The target is an Hpt domain-containing protein from Eubacteriales, possibly a single domain of it.

Target sequence: MKKFAVKFLSDTSFSDLKQALEEGNAENAFRAAHTLKEICLNLGFDGLYKASYELTEKLRGRVIEGSDELFSEVEKQYNKTIDALSGIE

Starting antibody Fv, with heavy (H:) and light (L:) chains each numbered sequentially: VH: QVQLVQSGAEVKKPGASVKVSCRASGYTFRKYHISWVRQAPGQGLEWMGWIEPLIDKTDYSQKLQGRVTMTTDTSTNTVYMELRTLQSDDTAVYYCARSPGLDSDNEELEPFAVWGQGTTVTVSS VL: DVVMTQSPLSLPVTLGQPASISCRSSQSLLDYFGNTQLNWFQQGPGQSPRRLIYKASNRASGVPDRFSGSGSGTDFTLKISRVEAEDVGVYYCMQSYQVPLTFGGGTKVEIK

Modelled complex:
Amino acid sequence: MKKFAVKFLSDTSFSDLKQALEEGNAENAFRAAHTLKEICLNLGFDGLYKASYELTEKLRGRVIEGSDELFSEVEKQYNKTIDALSGIE
Amino acid sequence: QVQLVQSGAEVKKPGASVKVSCRASGYTFRKYHISWVRQAPGQGLEWMGWIEPLIDKTDYSQKLQGRVTMTTDTSTNTVYMELRTLQSDDTAVYYCARSPGLDSDNEELEPFAVWGQGTTVTVSS
Amino acid sequence: DVVMTQSPLSLPVTLGQPASISCRSSQSLLDYFGNTQLNWFQQGPGQSPRRLIYKASNRASGVPDRFSGSGSGTDFTLKISRVEAEDVGVYYCMQSYQVPLTFGGGTKVEIK
Repeated sequence: MKKFAVKFLSDTSFSDLKQALEEGNAENAFRAAHTLKEICLNLGFDGLYKASYELTEKLRGRVIEGSDELFSEVEKQYNKTIDALSGIE
Repeated sequence: QVQLVQSGAEVKKPGASVKVSCRASGYTFRKYHISWVRQAPGQGLEWMGWIEPLIDKTDYSQKLQGRVTMTTDTSTNTVYMELRTLQSDDTAVYYCARSPGLDSDNEELEPFAVWGQGTTVTVSS
Repeated sequence: DVVMTQSPLSLPVTLGQPASISCRSSQSLLDYFGNTQLNWFQQGPGQSPRRLIYKASNRASGVPDRFSGSGSGTDFTLKISRVEAEDVGVYYCMQSYQVPLTFGGGTKVEIK
């Protein structure tokens, strides 16, 4: 089992992203989405990488309006990734 | 060694299409964008667009939107650039180059660190 | 689009003397992570471009220390402290701050 996959379970980027969007903090939302994307690229989480890539590009302009569908896909892919990692012993 | 090896020179007539290949080796193909840059004789460099190979996400220059298509074949680590409806001012050397996406914090992923050898495309009647 | 303007267009130099090339962007290239997304390339006759400088001031691997980049915001400079014969060619700046990526018009360096 790869150490990087286990470390992802403790990563806070997704929760930071969710909180930033709920608070309307566009700067923190962009920063968290970008961090999540980079981690997913490095760890090979391709579905979550694609979703977080799209959201990162939307948030690059620091406008949160219109991001709901992109975030929904990020959350879906995040949950799939977490479920897959939880099966690792 | 990291390498980008491009297909050979092409001679085309106006109205035709050209498809140039760029085969990557020596690195993790999915981790980098591949850009296409062209240079008309005696002119400067012009960015045409790029593709992210993992998700097939493309961005093209506005000038070429509608005439250019970039695709990948991950089984051969190859990127293709197709330019349609060729005109004489499309005569140029076409380069592929490896780069990270925007805002990368990985120092090894700096834009255009590795270039292909170039492919000359000549459009003449 | 970010417009990149280089000067001079032609730069004849004497071997062993310093050379300086200017590049100006139409907007700041400083990204949110504190990196200035400005690159310098050298292209010899009939050759592919070669990266010299990234992030405004970082020398790429294998580039001699006579090359240095400086600048911030919108004004950037590439310097060659002592020009050598192999330094001939066309030099380009390029911004990697936003899509579309854009190049300066080039500066031709030649030995006089």

All structures and binding effects described here are computed predictions, not measurements.

In the H:R30H/H:L54Y variant, predicted recognition of the target is far poorer than in the starting design, which remains the template. In the template, H:R30 of CDR-H1 forms a salt bridge with target D46 and hydrogen-bonds to the backbone of target L41, while H:L54 of CDR-H2 rests against target D46 and Y49. Histidine lacks arginine's reach and dependable charge, and tyrosine may crowd the leucine site, but the variant yields no reliable model to test either idea.

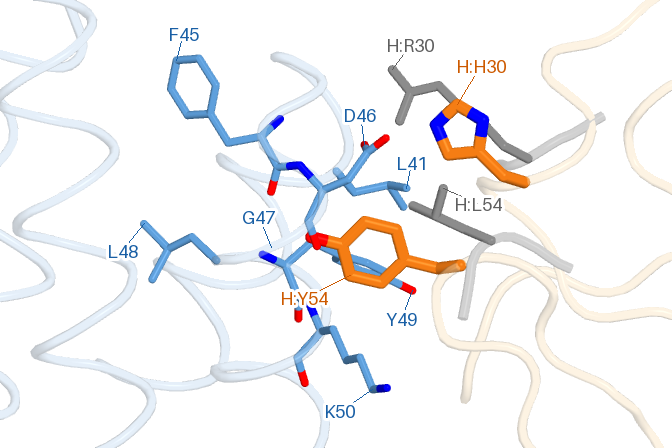
H:R30H/H:L54Y overlaid on the template's pose near target L41, D46 and Y49, with old side chains gray, new ones orange and target residues blue. The close-ups each come from a single predicted structure, whose polar contacts are dashed; the description keeps to bonds found in a majority of the models.

The second trial, H:E52N/H:D103F/L:Y32W, seems to hurt predicted binding badly and is discarded. In the template, H:E52 hydrogen-bonds to target Y49, and L:Y32 of CDR-L1 hydrogen-bonds to target E27 while touching R31 and R62. H:D103 of CDR-H3 contacts target H34 and pairs with target R60, a salt bridge phenylalanine cannot form. The variant's placement is uncertain, and the mutations cannot be separated.

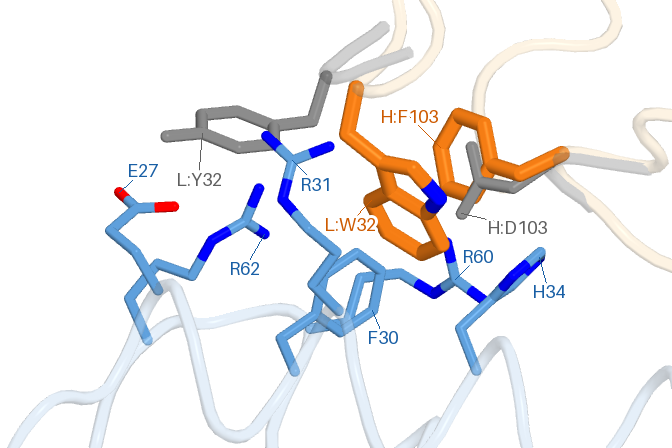
L:Y32W and H:D103F overlaid on the template's pose near target E27, R31, H34 and R60.

Variant H:R30G/H:D105N shows a large loss in predicted affinity and is set aside. Neutralizing H:D105 should ease its repulsion with target E38, but glycine removes the side chain that reaches target D46. No dependable pose emerges. Both variants lacking H:R30 fare badly, suggesting that this arginine matters, although each carries a second mutation.

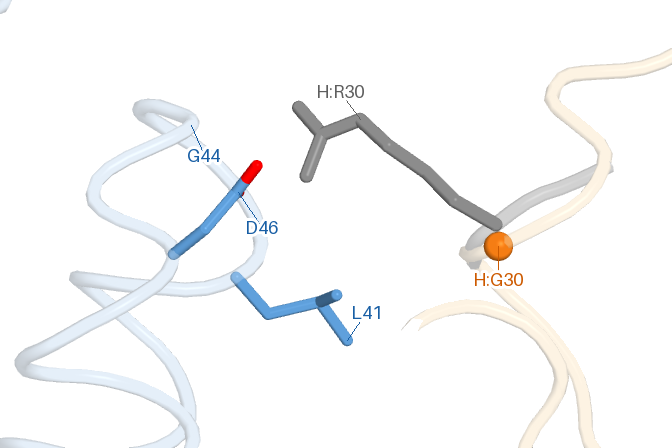
H:R30G overlaid on the template's pose near target L41, G44 and D46.

The computed verdict on H:D103Q/L:Y32R is sharply reduced binding, so the template stands. Glutamine removes the charge that pairs with target R60. Arginine might complement target E27, but it also brings positive charge toward target R31 and R62. These explanations remain tentative because the complex cannot be modelled with confidence.

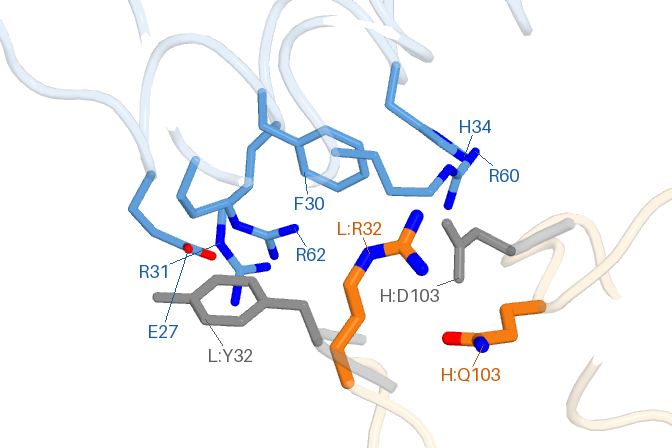
L:Y32R and H:D103Q with target E27, R31, H34, R60 and R62.

In the H:D103F/H:E107P/L:Y32W variant, predicted recognition is poorer, and the mutations are not kept. H:E107, in CDR-H3, has no persistent target contact to lose. The other two substitutions again remove the groups that bond to target R60 and E27, and the binding mode is again unresolved.

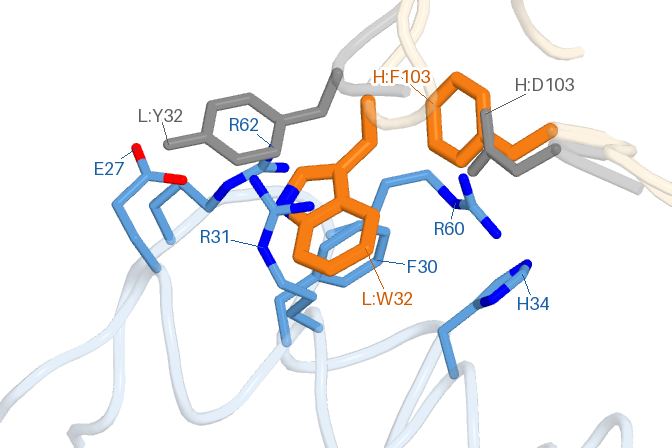
L:Y32W and H:D103F overlaid on the template's pose near target F30, R31, H34 and R60.

The combination H:E52N/H:E107P/L:Y32W seems to help predicted binding and becomes the template. L:W32 gives up tyrosine's contacts with target E27 and R62 and lies against target F30, R31 and H34, a surface plausibly suited to a broad aromatic ring. H:N52 keeps the hydrogen bond to target Y49, H:P107 makes no lasting contact, and H:R30 loses its backbone bond to target L41. No single mutation can be credited. However, all three appeared in unfavorable variants containing H:D103F, which points to that substitution as the earlier liability.

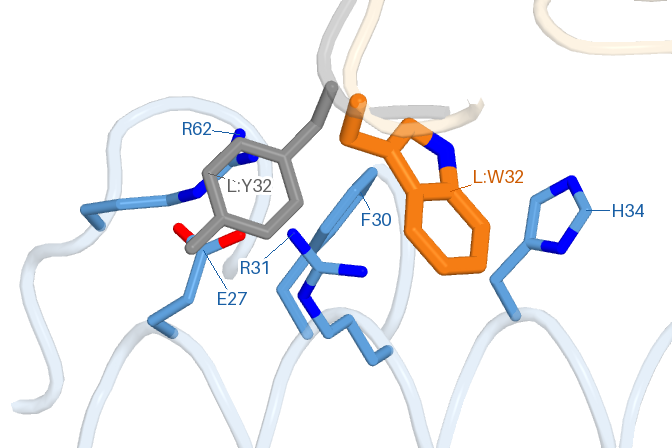
L:Y32W with target E27, F30, R31, H34 and R62.

Variant H:D103F/L:Q37Y, assessed against the target, suffers a large predicted loss in affinity and is dropped. L:Q37 of CDR-L1 does not steadily touch the target, whereas H:D103 still contacts target H34 and R60. Losing the salt bridge is the likelier cause, though no trustworthy pose is available to show it.

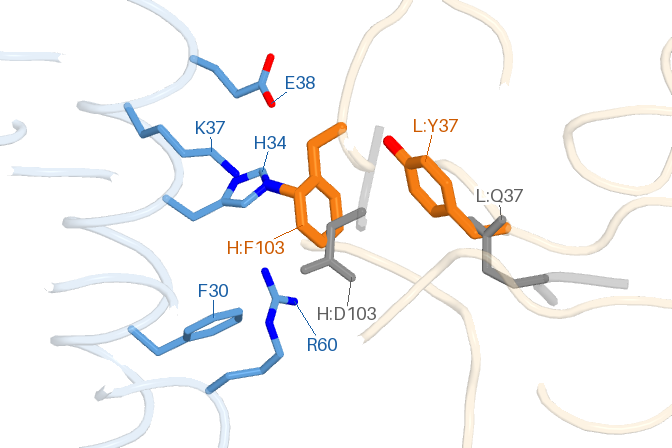
H:D103F and L:Q37Y with target F30, H34, K37, E38 and R60.

The verdict on H:Y32F/H:D103F is reduced predicted binding, leaving the template unchanged. Heavy-chain position 32 makes no consistent contact with either residue. The antibody adopts a different pose, in which H:F103 lies against target E38 and hydrogen-bonds through a backbone group to target N42. These contacts apparently do not compensate for leaving target H34 and R60.

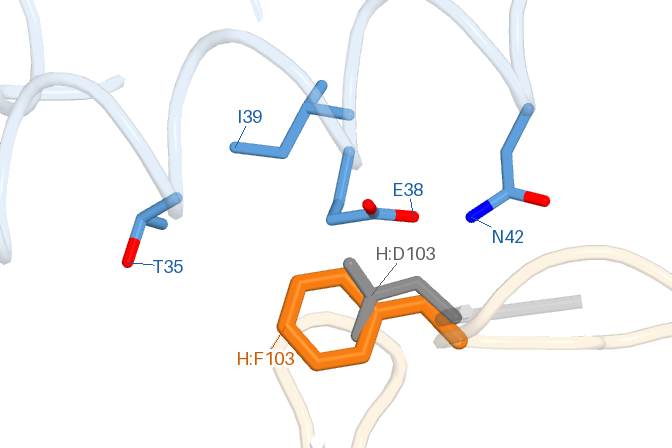
H:D103F with target T35, E38, I39 and N42, the old binder overlaid on the new pose.

In the H:L102T/L:F33I variant, predicted recognition is better, and both mutations enter the template. In CDR-H3, threonine replaces leucine's packing against target R60 with a hydrogen bond. In CDR-L1, isoleucine only grazes target H34, which phenylalanine had packed against. The new bond could help, but the gain cannot be assigned to either position.

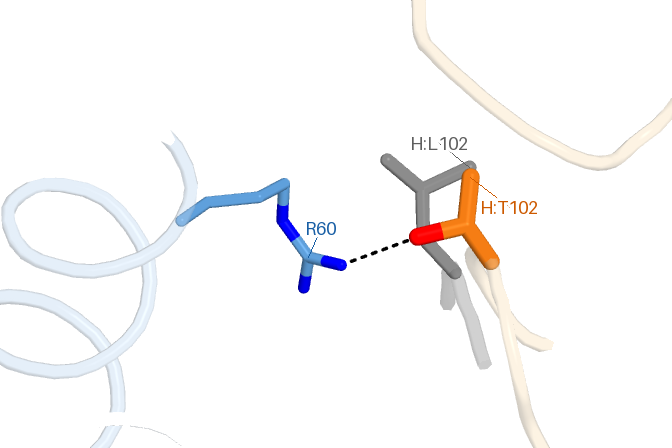
H:L102T beside target R60.

The set H:K57R/H:T102P/H:D103N seems roughly neutral for predicted binding and is not adopted. In CDR-H2, H:R57 keeps lysine's contact with target Y53, adds one with E57, and forms a salt bridge with E54. H:P102 packs against target R60 instead of hydrogen-bonding to it. H:N103 trades the R60 salt bridge for a hydrogen bond and makes a backbone bond to target H34, while H:D105 again approaches target E38. Gains and losses may cancel, but a charge at H:103 is evidently dispensable in this combination.

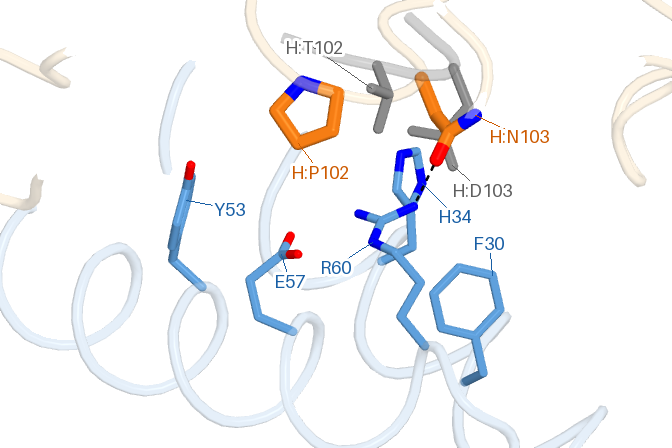
H:D103N and H:T102P with target H34, Y53, E57 and R60.

Variant H:L54M/H:D103M/L:W32N shows a steep drop in computed affinity and is rejected. It alters the leucine against target Y49, removes the carboxylate facing target R60, and replaces the ring spanning target F30, R31 and H34 with a small amide. Any of these could contribute, and the model is too uncertain to distinguish them.

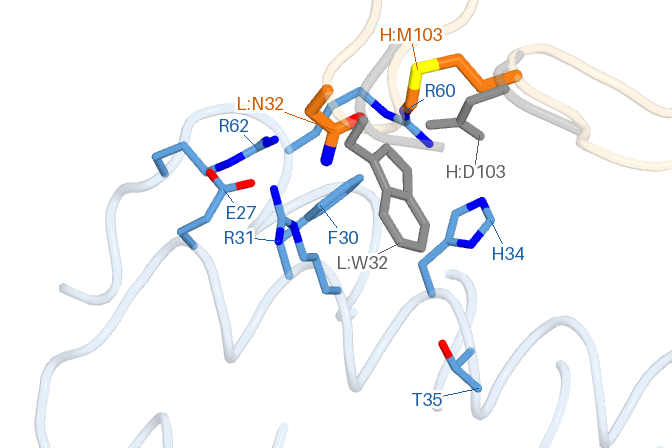
L:W32N and H:D103M with target F30, R31, H34 and R60.

The computed verdict on H:D103E/L:W32F is essentially unchanged binding, and the template is retained. H:E103 preserves the salt bridge to target R60 and makes a backbone hydrogen bond with H34. L:F32 covers target F30, R31 and H34 as tryptophan does, adding a backbone bond with R31. The pair is probably tolerated because it conserves both the acid and the aromatic ring.

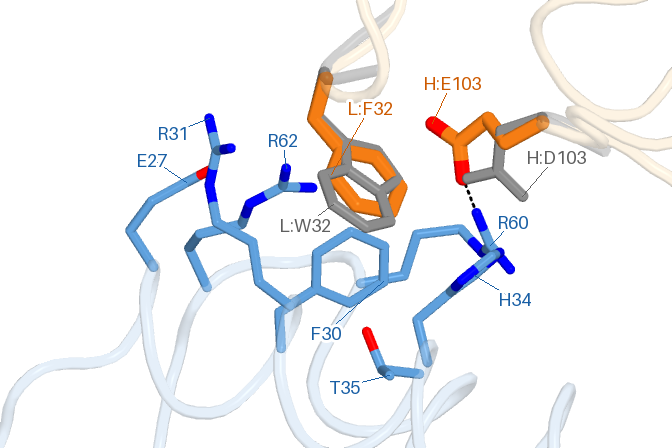
L:W32F and H:D103E with target F30, R31, H34 and R60.

In the H:N52K/H:K57R variant, predicted recognition is much poorer, so neither mutation is kept. H:K52 loses the hydrogen bond to target Y49 and leans on Y53 instead. H:R57 gains a salt bridge with target E54 but no longer touches Y53. Because H:K57R also occurs in a neutral variant, the lysine is the stronger suspect, perhaps being too long and poorly suited to bonding with Y49.

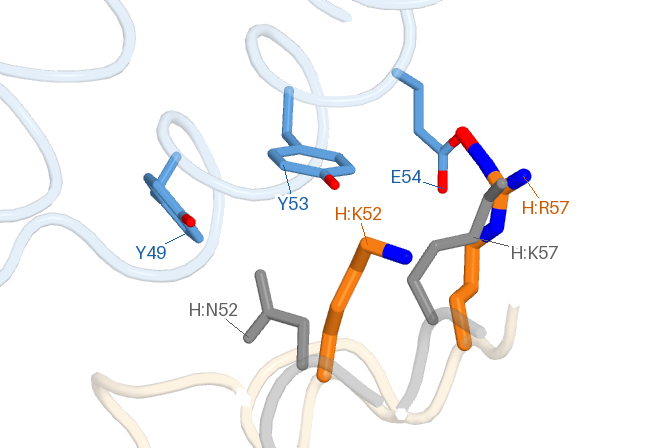
H:K57R and H:N52K with target Y49, Y53 and E54.

The pair H:L54T/H:D103G seems to hurt predicted binding severely and is discarded. Threonine offers less nonpolar surface to target Y49 than leucine does. Glycine removes the side chain that engages target H34 and R60 and may loosen CDR-H3. No credible pose is obtained, so both readings are inferences.

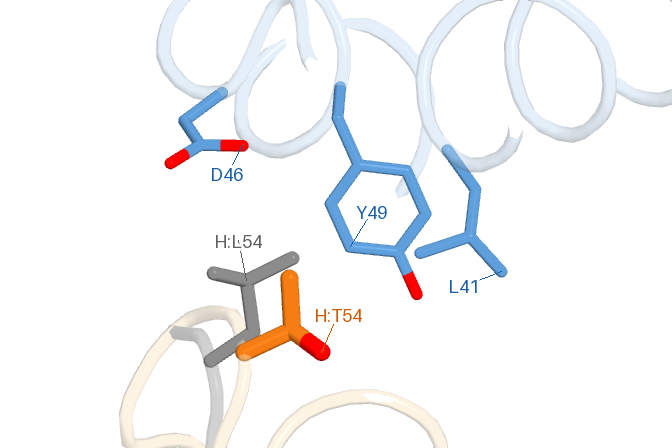
H:L54T overlaid on the template's pose near target L41, D46 and Y49.

Variant H:K31Q/L:W32F gives a loss in predicted affinity, and the template stays. H:K31 of CDR-H1 only brushes target L41 and N42, and glutamine brushes L41 alone. L:F32 makes the same contacts as in the neutral H:D103E/L:W32F variant. Removing the lysine's charge may matter, but the contacts do not explain the decline.

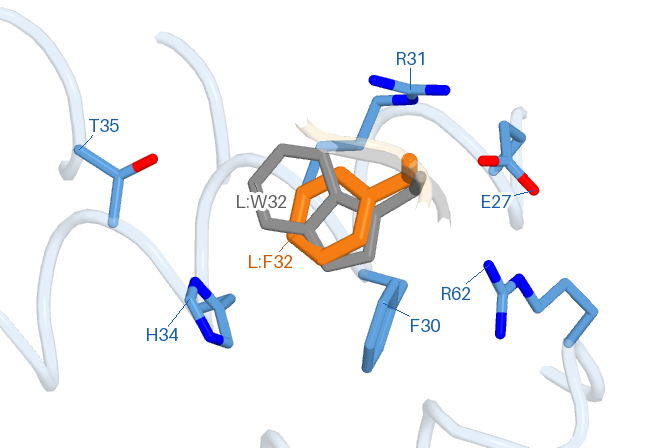
L:W32F with target F30, R31 and H34.

The verdict on H:T102L/L:D31N is improved predicted binding, and both mutations are carried forward. The restored H:L102 packs against target R60 in place of threonine's hydrogen bond, so that bond is not needed for a favorable prediction. Position L:31, in CDR-L1, has no sustained target contact before or after. It may act through loop shape or charge, but the contacts leave the gain unexplained.

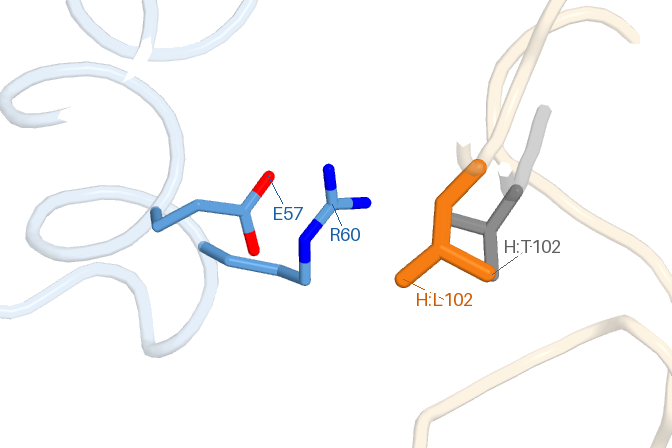
H:T102L with target E57 and R60.

This last template is the best design overall, with a confidently modelled interface and far better predicted binding than the start. Its net mutations are H:E52N/H:E107P/L:D31N/L:Y32W/L:F33I.

Final sequence: VH: QVQLVQSGAEVKKPGASVKVSCRASGYTFRKYHISWVRQAPGQGLEWMGWINPLIDKTDYSQKLQGRVTMTTDTSTNTVYMELRTLQSDDTAVYYCARSPGLDSDNPELEPFAVWGQGTTVTVSS VL: DVVMTQSPLSLPVTLGQPASISCRSSQSLLNWIGNTQLNWFQQGPGQSPRRLIYKASNRASGVPDRFSGSGSGTDFTLKISRVEAEDVGVYYCMQSYQVPLTFGGGTKVEIK

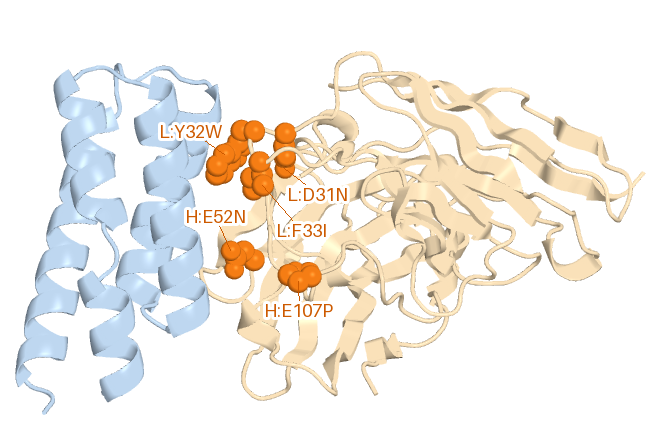
The final complex, with the target pale blue, the binder pale orange and side chains that differ from the start as orange spheres.

The predictions favor a binder that spans several patches on the target's helices. Target R60 and H34 are served by aspartate at H:103, with glutamate or asparagine tolerated in the combinations tried, and by leucine at H:102, although threonine and proline also contact R60. The target surface formed by F30, R31 and H34 suits an aromatic ring at L:32, with tryptophan in the best design.

Around target Y49, K50 and Y53, the favored arrangement is a compact hydrogen-bonding residue at H:52 and aliphatic packing from H:L54 and H:I55. H:H33 hydrogen-bonds to target Y53, and H:K57 lies along Y53 and E54. Target D46 is matched by the positive charge of H:R30. H:H33 and H:I55 are never varied, so their roles rest on modelled contacts alone.

The predictions most consistently disfavor phenylalanine at H:103. Methionine, glycine or glutamine there, replacement of H:R30 or H:L54, lysine at H:52, glutamine at H:31 and nonaromatic residues at L:32 also appear only in poorer variants. Because every trial combines mutations, these cautions are inferences from patterns, not isolated effects.